The starting design is a 72-residue helical minibinder that lies against a CheW-like domain-containing protein from Bacillota. Its third helix rests on the target's strands, while its second and fourth helices meet a target loop. All structures and binding effects described here are computed, and none has been measured.

Target sequence: MGTYLHFSCASHEYAISQEYVYKIVAANHQTFPIPLAKRYSQQILYEDGVWYALLDIDTLFFHTETKATYYMIMNNSTIALMVDTLLEPMELADTCWQPSTTLKDTWAYKKEKEIYLIEDILLQKRMSCYDSDDG

Starting binder sequence: MLDVEKIKKTKAFKELKKFVEKVSGYEEKISEEQLAHILVIWVKEGKWLMSDKENKAFEKFYDKIKKEIKNQ

Predicted structure:
Amino acid sequence: MGTYLHFSCASHEYAISQEYVYKIVAANHQTFPIPLAKRYSQQILYEDGVWYALLDIDTLFFHTETKATYYMIMNNSTIALMVDTLLEPMELADTCWQPSTTLKDTWAYKKEKEIYLIEDILLQKRMSCYDSDDG
Amino acid sequence: MLDVEKIKKTKAFKELKKFVEKVSGYEEKISEEQLAHILVIWVKEGKWLMSDKENKAFEKFYDKIKKEIKNQ
């Protein structure tokens, strides 16, 4: 059993274990561009004395840009996720996660549509394989 | 330990700033403070922020920055 934060980006829904999240802030903070950056990480954010790279996982996985309403700041990293909508948290057993039928190498919780599980190893894998010319 | 104030004082960091302004097409000057923090994030998060060409350039400048800080 675990608690998962449930959220949407531009085109898809995601879940992340709450243990990986430090805090969630409204996207009314000033951000600054990263020169020469890949499409999925175009800006940095300052919060609580730390600078974070903003990561758009919808761009990373599906090449769709998210207009953030919230930033979800990660524990023990300098990454914050761009979030459109915060949905109801989910209490799920580990056995509820099944291989996705729509996104390779990804676990999903299957309701009316798949909710993709976000893990550090998945993000690192996708970033390492991302084609920067895919614009 | 990465020290933003020591980084900003290096000649190599000033050269990195000029390089970034030249190749990015930035019409306005890039803030030294912001670029230094971007460099710190780049070191911590690895090479996923930028393309392979730009990562090689950042690696060369960062190596010089480290050497200058060591010699201070």

Along binder helix 3, Q34 touches target F32, H37 rests against and hydrogen-bonds to target W51, I38 meets target I34 and I44, and I41 meets target I44, W51 and Y52. Binder E45 hydrogen-bonds to target T78 and lies against I79. In the binder loop that follows, W48 reaches target Y40, I79 and M127, while L49 touches target I34 and shares a backbone hydrogen bond with target K38. Target P35 is covered by binder V20 and I30, and target L36 by binder V23, S24 and E54.

Each trial makes one change to the best binder so far, called the template.

## Trial 1: position 48

The variant with W to L at position 48 is set against the template, and its predicted binding is inferior. In the binder loop, W48 lies against target Y40, I79 and M127 and hydrogen-bonds to Y40 through its backbone. The leucine variant cannot be placed reliably, which suggests that this template depends on the broad indole ring to seat the loop. W48 stays.

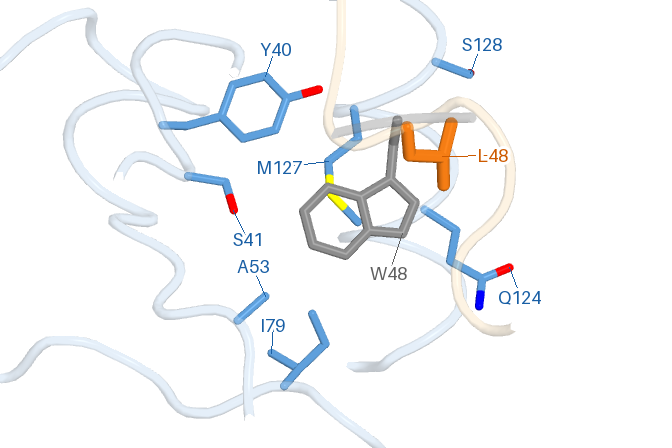
W to L at position 48, with the old side chain in gray, the new one in orange and target residues, including Y40, I79 and M127, in blue. Throughout, dashed lines are the polar contacts of just the one model drawn; the text goes by what most predictions agree on, which may be fewer bonds.

## Trial 2: position 41

The variant with I to E at position 41 shows poorer predicted binding. Binder I41 projects from helix 3 onto target I44, W51 and Y52, a largely nonpolar strand surface. The variant has no dependable pose, but a likely cause is the cost of stripping water from a carboxylate to bury it there. I41 is kept.

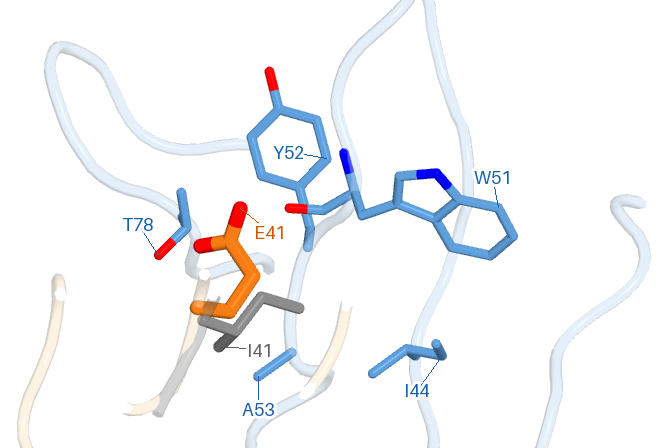
I to E at position 41, laid onto the template's pose, with target I44, W51 and Y52.

## Trial 3: position 48

Relative to the template, W to V at position 48 weakens the modelled association with the target. Valine is short and branches close to the backbone, so it probably cannot span target Y40, I79 and M127 as tryptophan does. As with leucine, the binder's placement becomes uncertain, and the change is dropped.

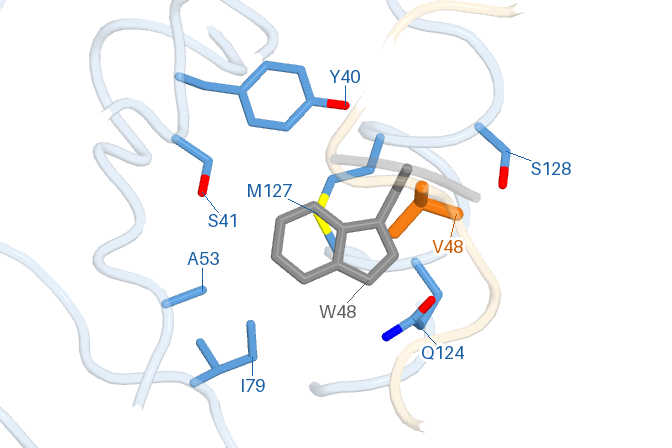
W to V at position 48, with target Y40, I79 and M127.

## Trial 4: position 50

M to F at position 50 is expected to improve binding greatly. In the binder loop, M50 only grazes the target stretch from I34 to K38, whereas F50 settles against I34. A rigid ring plausibly gives that nonpolar side chain a steadier partner than flexible methionine does.

Other contacts shift too. Binder I41 gains target A53, binder K44 gains target S77 and binder W48 gains target L55, although binder L49 loses its backbone hydrogen bond with target K38. The F50 variant becomes the template.

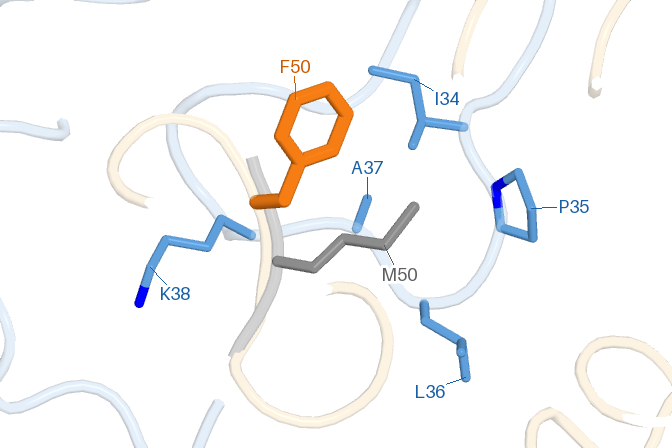
M to F at position 50, with target I34, P35, L36, A37 and K38.

## Trial 5: position 57

For A to I at position 57, the model predicts severely impaired binding. Binder A57, in helix 4, has no lasting contact with the target. Isoleucine only brushes target L36, and binder K44 loses its contact with target T78. These small differences hardly explain so large a loss, though the bulkier side chain may disturb the packing of the binder's own helices. A57 stays.

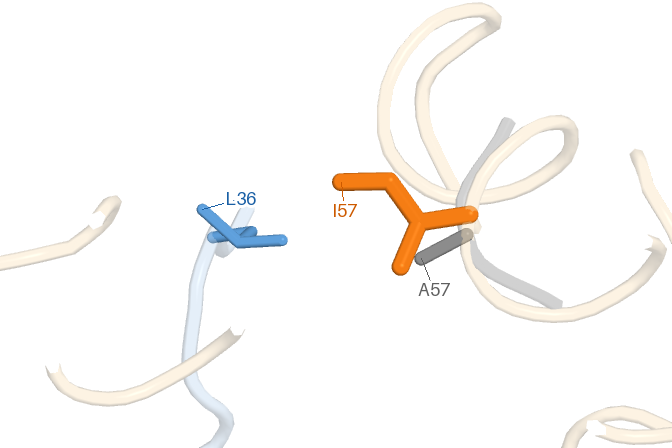
A to I at position 57, with target L36.

## Trial 6: position 41

Set against the template, the variant with I to S at position 41 is far inferior in predicted binding. Binder I41 now lies against target W51, Y52, A53 and T78, and with serine no reliable pose emerges. Since both a charged and a small polar replacement fare worse, this site appears to need nonpolar bulk. I41 is retained.

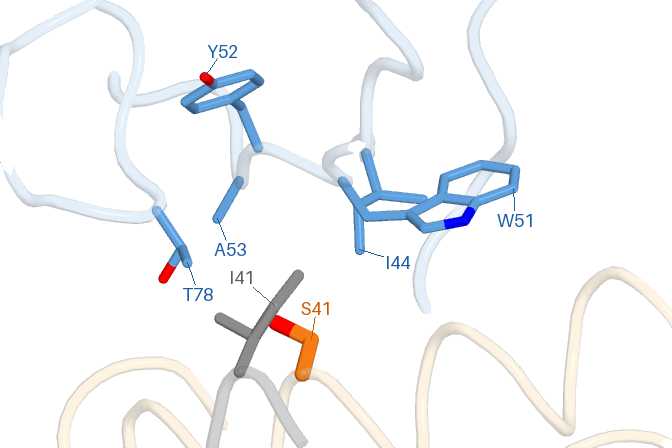
I to S at position 41, with target W51, Y52, A53 and T78.

## Trial 7: position 49

The variant with L to N at position 49 shows much poorer computed binding. In this template, binder L49 makes only glancing contacts with target K38, Y40, S41, A53, L55 and I79, yet the asparagine variant cannot be positioned with confidence. Leucine may shield this partly nonpolar patch or help shape the binder loop, tasks that suit a polar amide less well. L49 stays.

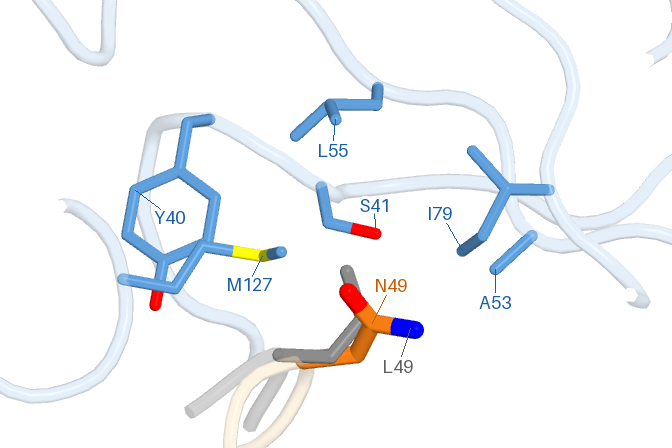
L to N at position 49, with target Y40, A53, L55 and I79.

## Trial 8: position 50

Relative to the template, F to E at position 50 greatly weakens the predicted association. The ring that rests on target I34 is gone, and the model finds no convincing placement for the binder. A carboxylate is presumably a poor partner for isoleucine, and the nearby target K38 does not appear to compensate. F50 is kept.

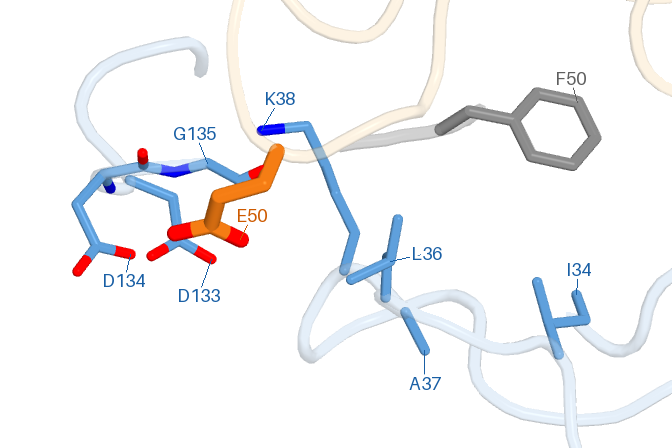
F to E at position 50, laid onto the template's pose, with target I34, L36, A37 and K38.

## Trial 9: position 37

H to R at position 37 is expected to weaken binding sharply. On binder helix 3, H37 both touches target W51 and hydrogen-bonds to it. Arginine keeps the contact but loses the bond, perhaps because its long side chain cannot match the geometry of the compact imidazole. New contacts from binder I41 to target I44 and from binder W48 to target K125 do not rescue the variant, so H37 stays.

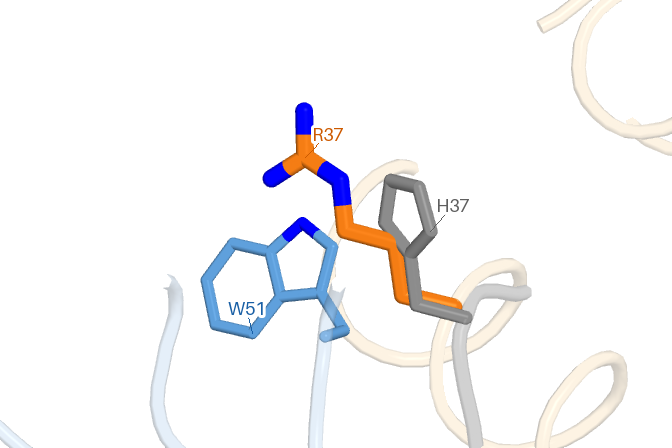
H to R at position 37, with target W51.

## Trial 10: position 53

For K to I at position 53, the model predicts impaired binding. Binder K53, in helix 4, skims target L36 and G135, while isoleucine makes fuller contact with L36. The contacts therefore do not explain the loss. Lysine may simply be better suited to a partly exposed helical position, and it is retained.

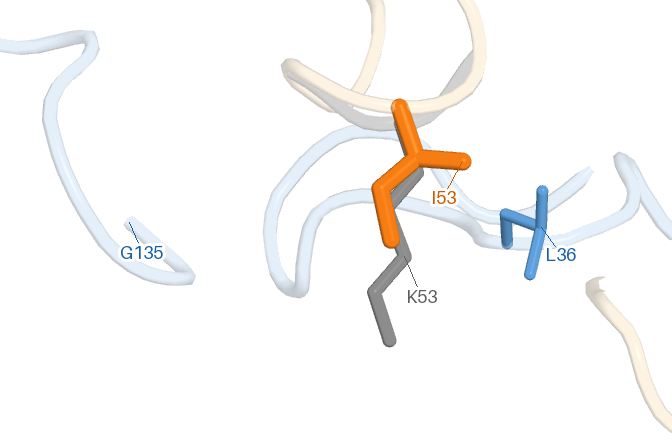
K to I at position 53, with target L36 and G135.

## Trial 11: position 49

The variant with L to A at position 49 is compared with the template, and its computed binding is far inferior. Alanine lacks the reach that lets this loop leucine graze target A53, L55, I79 and their neighbours, and the pose becomes uncertain. Read with the asparagine result, this suggests that both size and nonpolar character matter here. L49 stays.

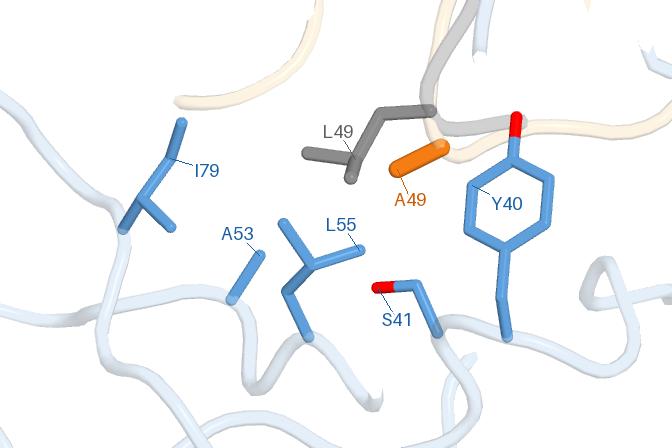
L to A at position 49, with target Y40, S41, A53, L55 and I79.

## Trial 12: position 38

The variant with I to F at position 38 shows far poorer predicted binding. Binder I38, on helix 3, fits against target I34 and I44, whereas the phenylalanine variant has no trustworthy pose. Both side chains are nonpolar, so shape is the likely difficulty: the ring may be too large for the space. I38 is kept.

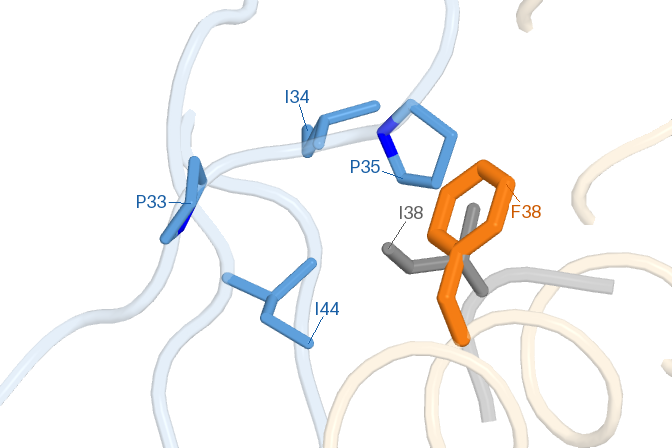
I to F at position 38, with target P33, I34, P35 and I44.

## Trial 13: position 48

Relative to the template, W to L at position 48 strengthens the modelled association. Binder W48 lies against target Y40, L55, I79 and M127. Leucine keeps the backbone hydrogen bond to Y40 and rests on Q124, M127 and S128 in a target helix, while binder E45 gains a contact with target S77.

The same change is unfavourable in trial 1, and the two templates differ only at position 50. F50 may anchor the loop well enough that tryptophan is no longer needed, leaving leucine free to fit against the helix. The new template carries L48 and F50.

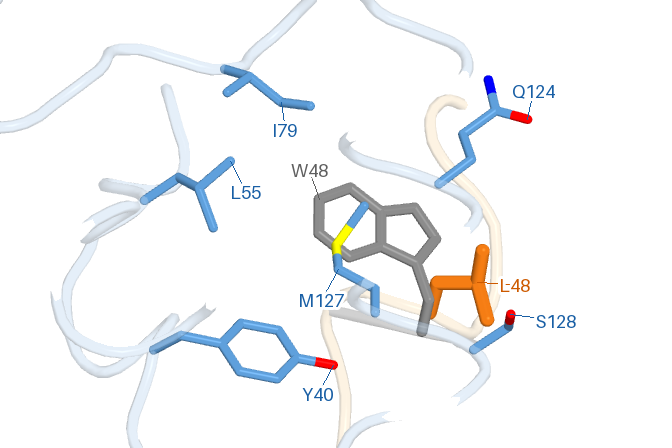
W to L at position 48, with target Y40, Q124, M127 and S128.

## Trial 14: position 54

E to L at position 54 is expected to improve binding. On binder helix 4, E54 lies against target P35 and L36, neither of which offers a partner for its charge. Leucine keeps only the contact with L36, but it is probably a better chemical match for that nonpolar side chain. L54 joins L48 and F50 in the template.

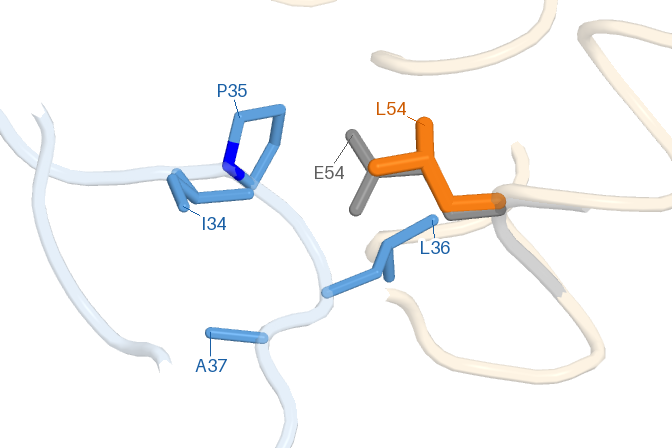
E to L at position 54, with target I34, P35, L36 and A37.

## Trial 15: position 51

For S to F at position 51, the model predicts greatly impaired binding. In the binder loop, S51 hydrogen-bonds to the backbone of target L36. Phenylalanine has no hydroxyl and needs much more room, and either difference could explain why the variant finds no reliable placement. S51 stays.

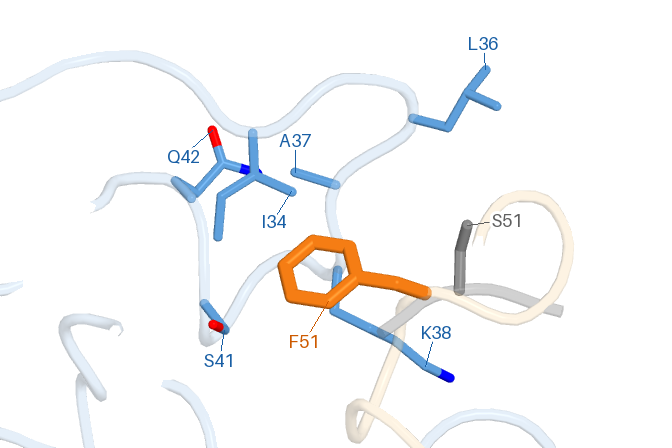
S to F at position 51, laid onto the template's pose, with target I34, L36, A37 and K38.

## Trial 16: position 44

The variant with K to Q at position 44 is set against the template, and its predicted binding is about the same. Binder K44, on helix 3, leans on target S77 and T78, whereas glutamine hydrogen-bonds to T78. The two ways of meeting this polar loop seem roughly equivalent, and the template keeps K44.

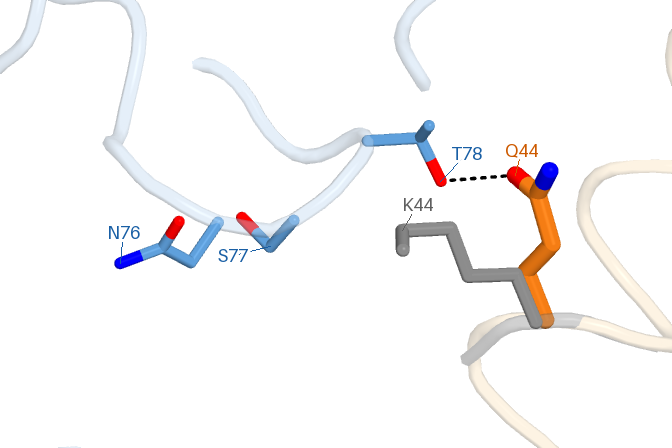
K to Q at position 44, with target N76, S77 and T78.

## The resulting design

The best design of the series combines W to L at position 48, M to F at position 50 and E to L at position 54. It is predicted to bind far better than the starting design, and its interface is modelled with confidence.

Final binder sequence: MLDVEKIKKTKAFKELKKFVEKVSGYEEKISEEQLAHILVIWVKEGKLLFSDKLNKAFEKFYDKIKKEIKNQ

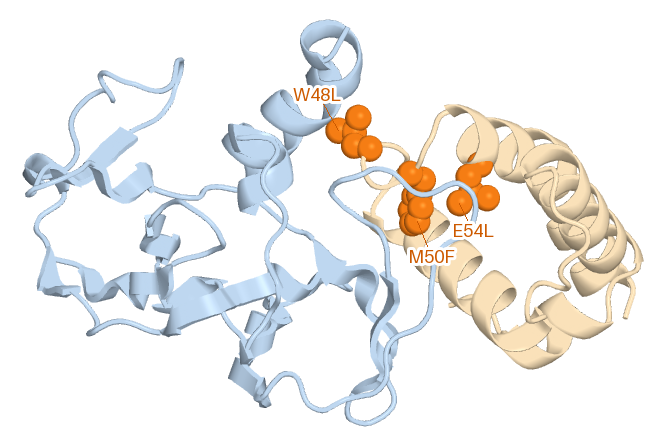
The final complex, with the target in pale blue, the binder in pale orange and the side chains that differ from the start as orange spheres.

Against this target, the predictions favour a nonpolar centre of well-fitted side chains. Binder I38 meets target I34 and I44, binder I41 covers target W51, Y52 and A53, and an aromatic ring at binder position 50 rests on target I34. Leucine is favoured at binder position 49, which ends up against target I79, and at position 54, beside target L36. At position 48, leucine facing the target helix is preferred to tryptophan only in the template that has F50.

Around this centre, the predictions favour compact hydrogen-bonding residues: binder H37 for target W51, and binder S51 for the backbone of target L36. Binder E45 also hydrogen-bonds to target T78, though no trial tests it, and position 44 accepts lysine or glutamine.

The changes to avoid, by the same predictions, are charged or polar residues at binder positions 41, 49 and 50, alanine at 49, arginine at 37, and bulky rings at 38 or 51. Added nonpolar surface is not enough in itself, since isoleucine at 53 or 57 reaches target L36 yet weakens predicted binding.